Interviewer: The target is a SAP domain-containing protein from Pseudonocardiaceae, possibly just one domain of it: MPEFEHIASGRRMTASGAEVEAAYEADGEWQRVQEPVKLTPKQQLQADAVALGLETEGTADELKARIGERLAVLREQAAELDIDGEDLSTVELAAAVDAALAK

The starting design is an antibody Fv: VH: EVQLVESGGGLVQPGGSLRLSCAASGFPYDDYPRHWVRQAPGKGLEWVASIRFEDGKTSYADSVKGRFTISADTSKNTAYLQMNSLRAEDTAVYYCARRQGSFDIGNVGLAYWGQGTLVTVSS VL: DIQMTQSPSSLSASVGDRVTITCRASQSIGNRLAWYQQKPGKAPKLLIYSASTLQSGVPSRFSGSRSGTDFTLTISSLQPEDFATYYCQQKEFRTLIITFGQGTKVEIK

Structure prediction before any mutation:
Amino acid sequence: MPEFEHIASGRRMTASGAEVEAAYEADGEWQRVQEPVKLTPKQQLQADAVALGLETEGTADELKARIGERLAVLREQAAELDIDGEDLSTVELAAAVDAALAK
Amino acid sequence: EVQLVESGGGLVQPGGSLRLSCAASGFPYDDYPRHWVRQAPGKGLEWVASIRFEDGKTSYADSVKGRFTISADTSKNTAYLQMNSLRAEDTAVYYCARRQGSFDIGNVGLAYWGQGTLVTVSS
Amino acid sequence: DIQMTQSPSSLSASVGDRVTITCRASQSIGNRLAWYQQKPGKAPKLLIYSASTLQSGVPSRFSGSRSGTDFTLTISSLQPEDFATYYCQQKEFRTLIITFGQGTKVEIK
Repeated sequence: MPEFEHIASGRRMTASGAEVEAAYEADGEWQRVQEPVKLTPKQQLQADAVALGLETEGTADELKARIGERLAVLREQAAELDIDGEDLSTVELAAAVDAALAK
Repeated sequence: EVQLVESGGGLVQPGGSLRLSCAASGFPYDDYPRHWVRQAPGKGLEWVASIRFEDGKTSYADSVKGRFTISADTSKNTAYLQMNSLRAEDTAVYYCARRQGSFDIGNVGLAYWGQGTLVTVSS
Repeated sequence: DIQMTQSPSSLSASVGDRVTITCRASQSIGNRLAWYQQKPGKAPKLLIYSASTLQSGVPSRFSGSRSGTDFTLTISSLQPEDFATYYCQQKEFRTLIITFGQGTKVEIK
């Protein structure tokens, strides 16, 4: 499965299909992973926080809580925007909301 | 890189209970929903239940509502299916499944599947 | 409730044949449809998502299309490894609810 990395945050996504892979490759914020590097649990939370525009300091529990608060806001926004986001991850949902707001 | 492993299947009498587990690995935090899908011997695929890890939102097929409860332990990247009041028609291989990540929100396909765990409900 | 009616329930075909399998949704589902291949004793394998997008690693002889609520999986030239059962799957808009078709068994003639 091809992997893509968000350049600023290190967040990893698996994506497959020619059109989806091309979209990630064309997006200047993502790059194709050549040799996968595993993140620790806390490093993954920090990457998610960066991708969501959140502070990365604190314990893993504090990071989870911060991400959860952002998620509550995102779900409210998604409902207002009529986004099919119930089965998306938090980072995917944030991207969908951002895309909808940019029109 | 993502692996799902189901466990907890076995032989049980009608009216009995079992708890299935779906353990995920390949990343330390996983907020993708988990789906349970079952397949009776010689039959097709049937969706059973889903849970969203972030807030615990659940959905159930009508055939299992009130009898099955899906839950999650996010610290272990594990989803559970508590099956109560089991009936012969619940006999099936139970799969755990998950989406791959995608910015295409129309991607509703389940790319990751476990190998399944067999539940047999028989007198 | 959205139902998926898959046809045929089975078919026999020879290597090299063009095979067509159809799913009909009881209501509009847009492109929220996926196709799976399953071999005995194995978990399903995702072939196509978003109605027509080929999953990475799936041979190009597989394709999907949509006309309204009718969805078609096509195998352009059947290979020996393609003898399997195929399922369609939908997801309801703004829910976690999933529905599978009944399946189509493709057998060697």

How does it sit?

Designer: It covers an acidic target loop, D82 to S89, and nearby helices. I prefix heavy and light chain residues with H: and L:, leave target residues bare, and number each chain sequentially. CDR-H1 lies against P41, L45, S89 and T90, while CDR-H2 meets L71, R75 and E86. CDR-H3 reaches D87, L88 and E92, and CDR-L3 follows the loop from D82 to D87. All the structures and binding effects here are computed predictions, not laboratory measurements.

Interviewer: With H:P33R and L:F93L, is the design predicted to bind more strongly or more weakly?

Designer: Far more weakly. In the template, meaning the best design so far, H:P33 rests on D87 and L:F93 on D82 and D84. The variant has no reliable pose, so I cannot apportion the blame.

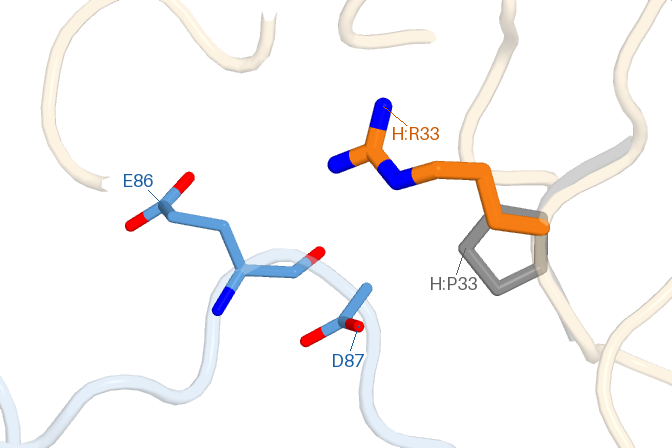
H:P33R is overlaid on the earlier pose near E86 and D87, with the old side chain gray, the new one orange and target residues blue. Throughout, dashed lines are the polar contacts of just the one model drawn; the text counts only contacts that most of the models share.

Interviewer: What is the expected affinity change for H:P33N alone?

Designer: A decrease. A polar amide replaces the proline ring against D87 and may fit poorly there, though its contacts cannot be placed with confidence.

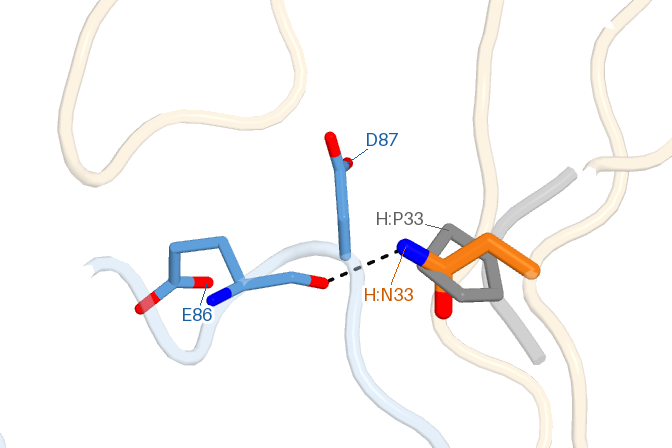
H:P33N is shown beside target E86 and D87.

Interviewer: Do H:Y32Q and H:R99Y damage predicted binding?

Designer: They do, severely. H:Y32 lies against S89 and E92, while H:R99 forms salt bridges with D87 and E92. No dependable pose emerges, but losing an aromatic surface at one position and a positive charge at the other is a plausible cause.

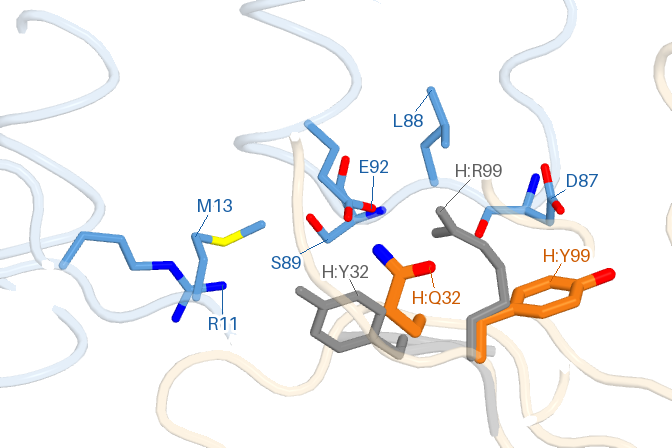
H:Y32Q and H:R99Y are overlaid on the earlier pose near target D87, S89 and E92.

Interviewer: Would L:T53M be expected to raise or lower binding?

Designer: Lower it, most likely. This CDR-L2 threonine only grazes E19, and the variant's placement is uncertain, so the contacts don't explain the loss.

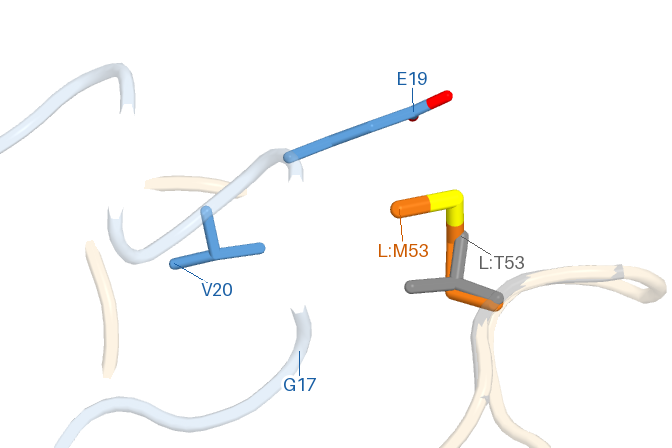
L:T53M is overlaid on the earlier pose near target G17, E19 and V20.

Interviewer: Up, down or flat: predicted binding after H:D55E?

Designer: Flat, so the template stays. The aspartate hardly reaches R75, whereas the longer glutamate forms a salt bridge with it and touches L71. However, H:E54 loses L71, and H:R99 loses its packing and backbone hydrogen bond with D87. The gains and losses may cancel.

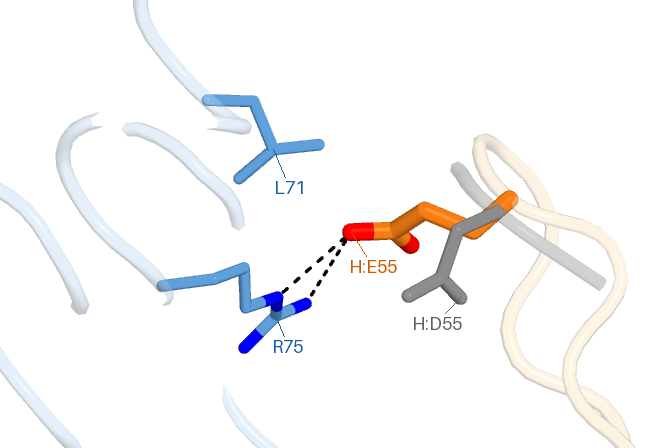
H:D55E is shown with target L71 and R75.

Interviewer: Do H:P33L and H:R99N make a stronger or weaker predicted binder?

Designer: A weaker one. Both original residues touch D87, and neutral asparagine cannot reproduce arginine's salt bridges. Leucine might also crowd the loop, but there is no trustworthy pose to check.

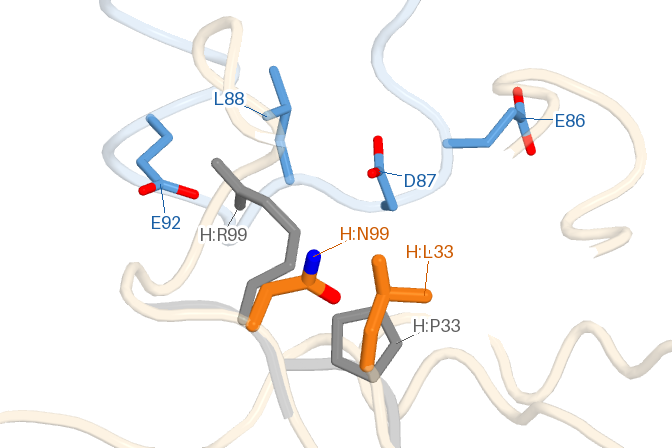
H:P33L and H:R99N are overlaid on the earlier pose near target E86, D87 and E92.

Interviewer: What affinity change is expected from H:D31Q with H:E54D?

Designer: An increase, and this becomes the template. H:Q31 keeps the contacts with S89 and T90 and adds a hydrogen bond to D48. The shorter H:D54 still touches L71 and pairs with R75. Elsewhere, H:F103 trades Y24 and W30 for V91 and E92, and L:Y49 leaves V20. A neutral amide may suit this acidic surface better than aspartate, although neither mutation is tested alone.

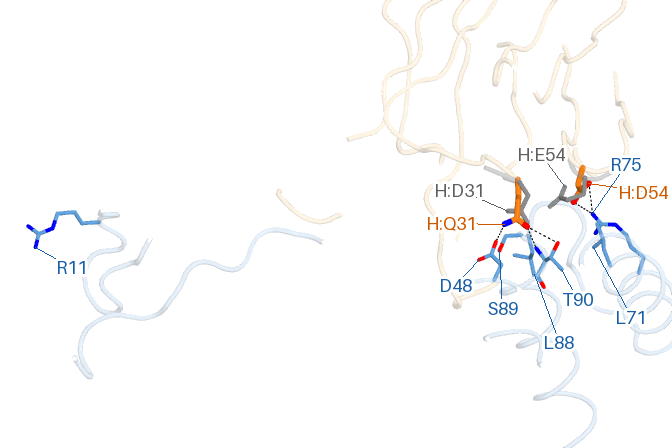
H:D31Q and H:E54D are shown with target D48, L71, R75, S89 and T90.

Interviewer: Does L:F93K harm modelled binding?

Designer: It does, greatly. Phenylalanine lies against D82 and D84; lysine keeps the D84 contact and forms a salt bridge with D82. Despite some new contacts elsewhere, neighbouring L:R94 stops packing against D82 and I83, and H:Q31 loses a hydrogen bond to T90. An exposed salt bridge may be poor compensation for disturbed packing.

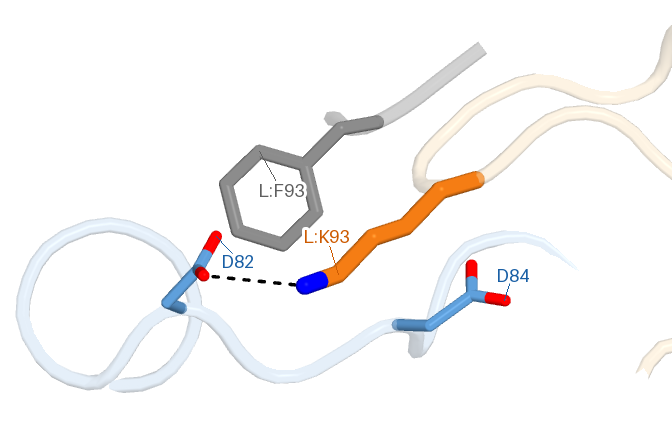
L:F93K is shown with target D82 and D84.

Interviewer: Should H:P33A raise or lower predicted binding?

Designer: Raise it, and the mutation joins the template. Proline rests on D87 but has no backbone NH to donate. Alanine has that group, and its backbone hydrogen-bonds to D87. H:H35 gains a hydrogen bond to D87 too. These bonds probably outweigh the packing that L:K91 and L:L96 lose there.

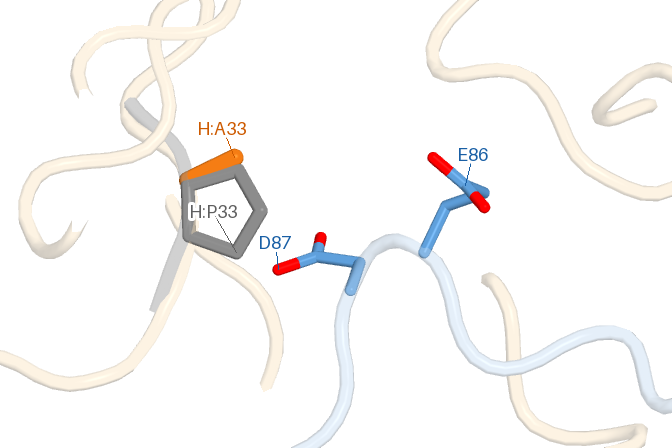
H:P33A is shown beside target E86 and D87.

Interviewer: Is modelled binding up, down or flat after H:A33S with H:R52K?

Designer: Sharply down, with no settled pose. In the template, H:A33 bonds to D87, while H:R52 lies against R75 and holds both the side chain and backbone of E86. Lysine keeps the charge but lacks arginine's broad hydrogen-bonding group. That could matter, as could serine's added hydroxyl.

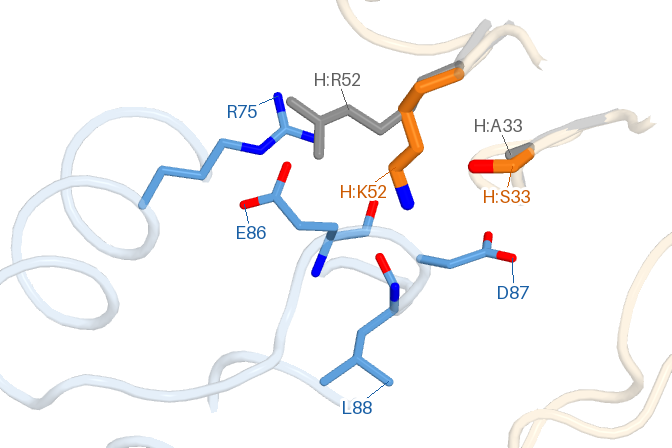
H:A33S and H:R52K are overlaid on the earlier pose near target R75, E86 and D87.

Interviewer: Is a design with H:S102V and L:T95P predicted to be stronger or weaker?

Designer: Much weaker. H:S102 bonds to E92 through its backbone, and L:T95 only brushes D84 and E86. Branched valine and rigid proline could each reshape a CDR3 loop, but the pose is too uncertain to tell.

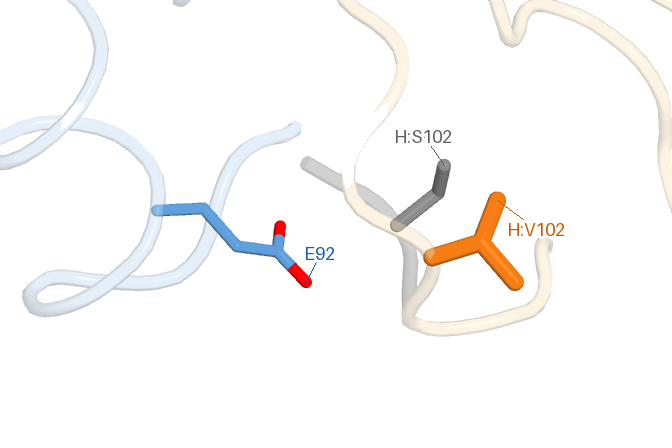
H:S102V is overlaid on the earlier pose near target E92.

Interviewer: How is affinity expected to change with H:P28F and L:K91R?

Designer: It increases, and both carry forward. H:P28 touches P41 and Q44 in the template, whereas phenylalanine covers P41 and L45, a nonpolar patch suited to its ring. H:Y29 exchanges Q44 for K64. L:R91 retains lysine's salt bridge with D84. Better hydrophobic packing is a reasonable guess, but either mutation could contribute.

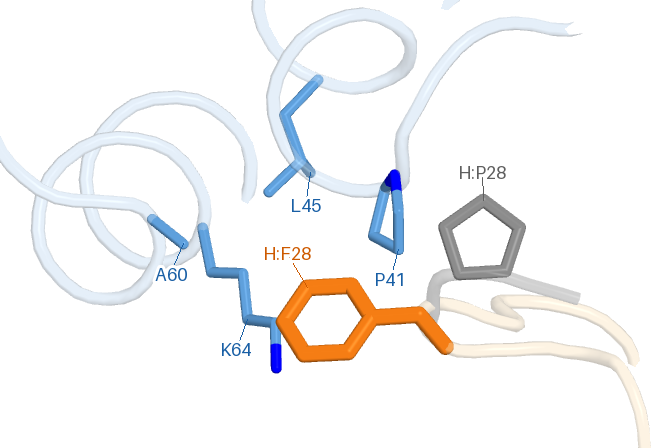
H:P28F is shown near target P41, L45 and K64, with the old binder overlaid on the new pose.

Interviewer: Does H:I105V damage predicted binding?

Designer: It doesn't; binding is about the same, and the template keeps isoleucine. Isoleucine sits against L88, while the shorter valine merely skims D84, L88 and A96. That close packing apparently contributes little.

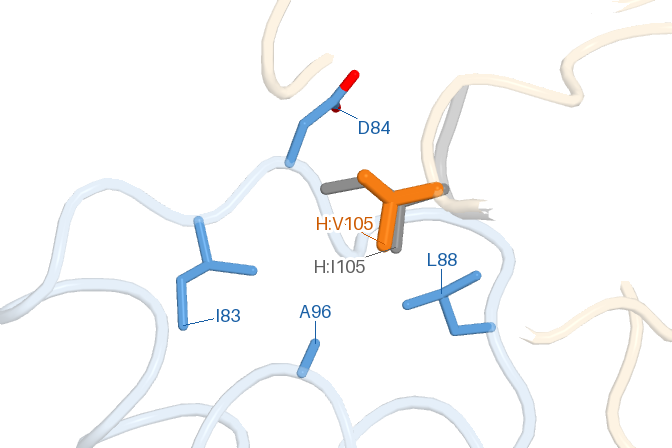
H:I105V is shown with target D84, L88 and A96.

Interviewer: Would you expect H:A33R with L:E92N to raise or lower binding?

Designer: Lower it, most likely. H:R33 gains a salt bridge with E86 but gives up the backbone bond to D87. H:H35 also loses its bond to D87, and H:R52 its bond to the E86 backbone, although L:R91 picks up D87. L:E92 grazes D84, while asparagine there makes no consistent contact. The bulky arginine may disrupt the hydrogen bonding, though its effect isn't isolated.

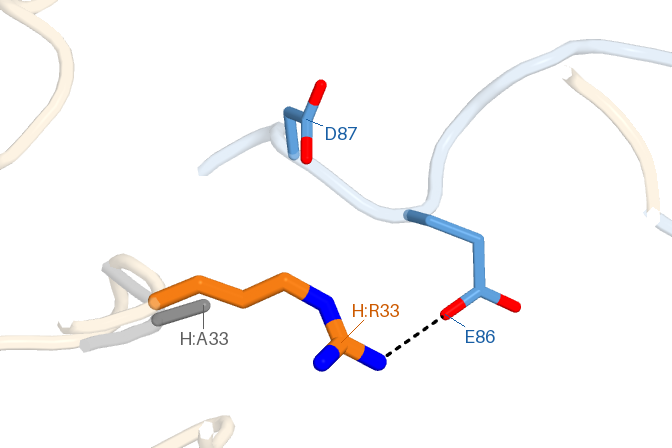
H:A33R is shown beside target E86 and D87.

Interviewer: Up, down or flat: predicted binding after H:Y32R and H:R99V?

Designer: Far down. Tyrosine's contacts with S89 and E92 give way to arginine resting on L88. H:R99 touches D87 and pairs with E92, but valine finds no steady partner. The pose shifts, and H:A33 and H:H35 lose their bonds to D87. This suggests that where a positive charge sits matters, even on an acidic surface.

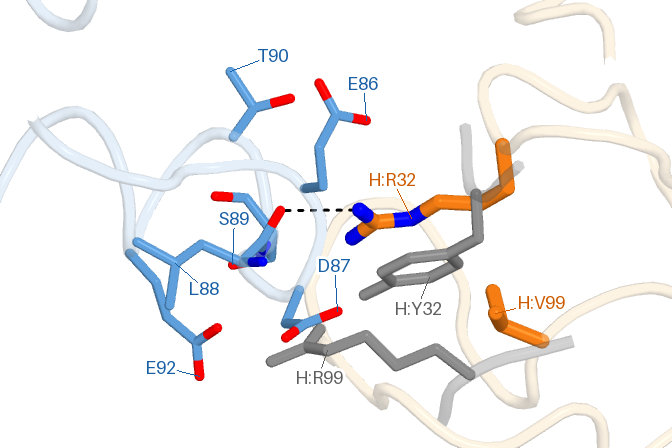
H:Y32R and H:R99V are shown with target D87, L88, S89 and E92.

Interviewer: Does H:Y32S alone give a stronger or weaker predicted binder?

Designer: A far weaker one, with no reliable pose. Tyrosine lies across S89 and E92 and hydrogen-bonds to E92. Serine also has a hydroxyl, so the ring's surface and reach are probably what count.

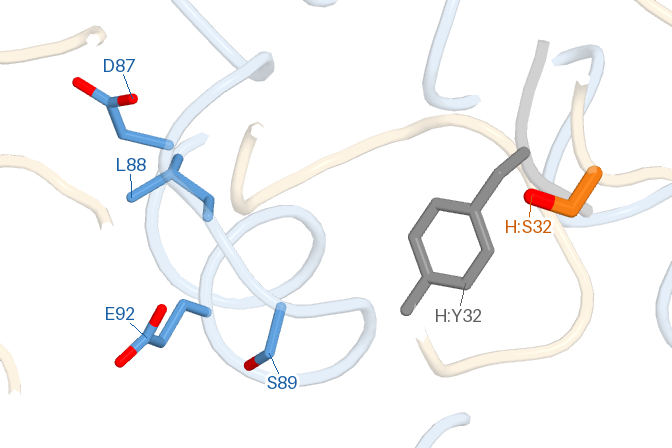
H:Y32S is shown with target D87, L88, S89 and E92.

Interviewer: What is the expected affinity change for H:R99K with H:S102K?

Designer: A decrease. H:K99 still touches D87 and bonds to its backbone, but lacks arginine's salt bridge with E92. H:K102 keeps serine's backbone bond to E92 without replacing that bridge. The lost pairing may explain the drop, though the mutations aren't separated.

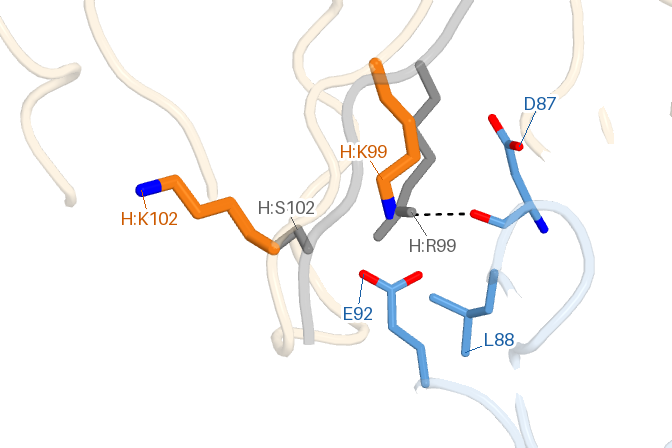
H:R99K and H:S102K are shown with target D87, L88 and E92.

Interviewer: Which design comes out best overall?

Designer: The one carrying H:P28F, H:D31Q, H:P33A, H:E54D and L:K91R. It is predicted to bind far better than the start, with moderate confidence in its interface. Its sequence is: VH: EVQLVESGGGLVQPGGSLRLSCAASGFFYDQYARHWVRQAPGKGLEWVASIRFDDGKTSYADSVKGRFTISADTSKNTAYLQMNSLRAEDTAVYYCARRQGSFDIGNVGLAYWGQGTLVTVSS VL: DIQMTQSPSSLSASVGDRVTITCRASQSIGNRLAWYQQKPGKAPKLLIYSASTLQSGVPSRFSGSRSGTDFTLTISSLQPEDFATYYCQQREFRTLIITFGQGTKVEIK

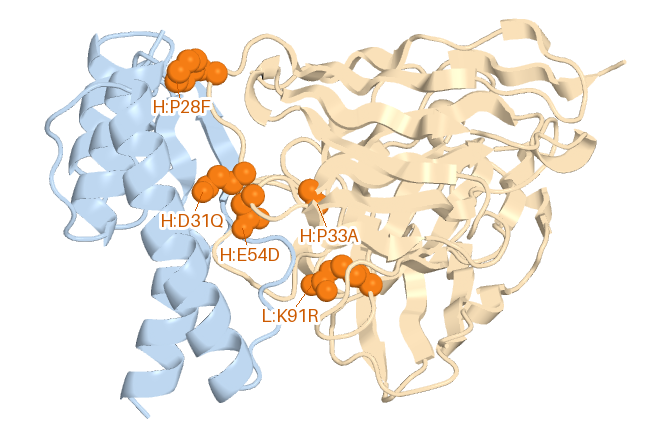
The whole final complex shows the target in pale blue, the binder in pale orange and the side chains that differ from the start as orange spheres.

Interviewer: So what does this target want from a binder?

Designer: The predictions favor well-placed hydrogen bond donors and positive charges along the acidic loop, with aromatic packing around them. The clearest evidence, from single mutations, supports small H:A33 with its backbone available to D87, H:Y32 against S89 and E92, and H:F93's position being left alone on the light chain, that is, aromatic L:F93 over D82 and D84.

Paired mutations support, less directly, H:R99 at E92, H:R52 at E86, L:R91 at D84, neutral H:Q31 at T90, acidic H:D54 at R75 and hydrophobic H:F28 on P41 and L45. H:H35, H:K57, H:F103 and L:R94 also carry the modelled interface, but are never varied.

The predictions argue against bulky or polar replacements for H:A33, removing the rings of H:Y32 or L:F93, and assuming lysine can stand in for arginine. They also discourage adding positive charge simply because the target is acidic, since a design can gain a salt bridge and still fare worse.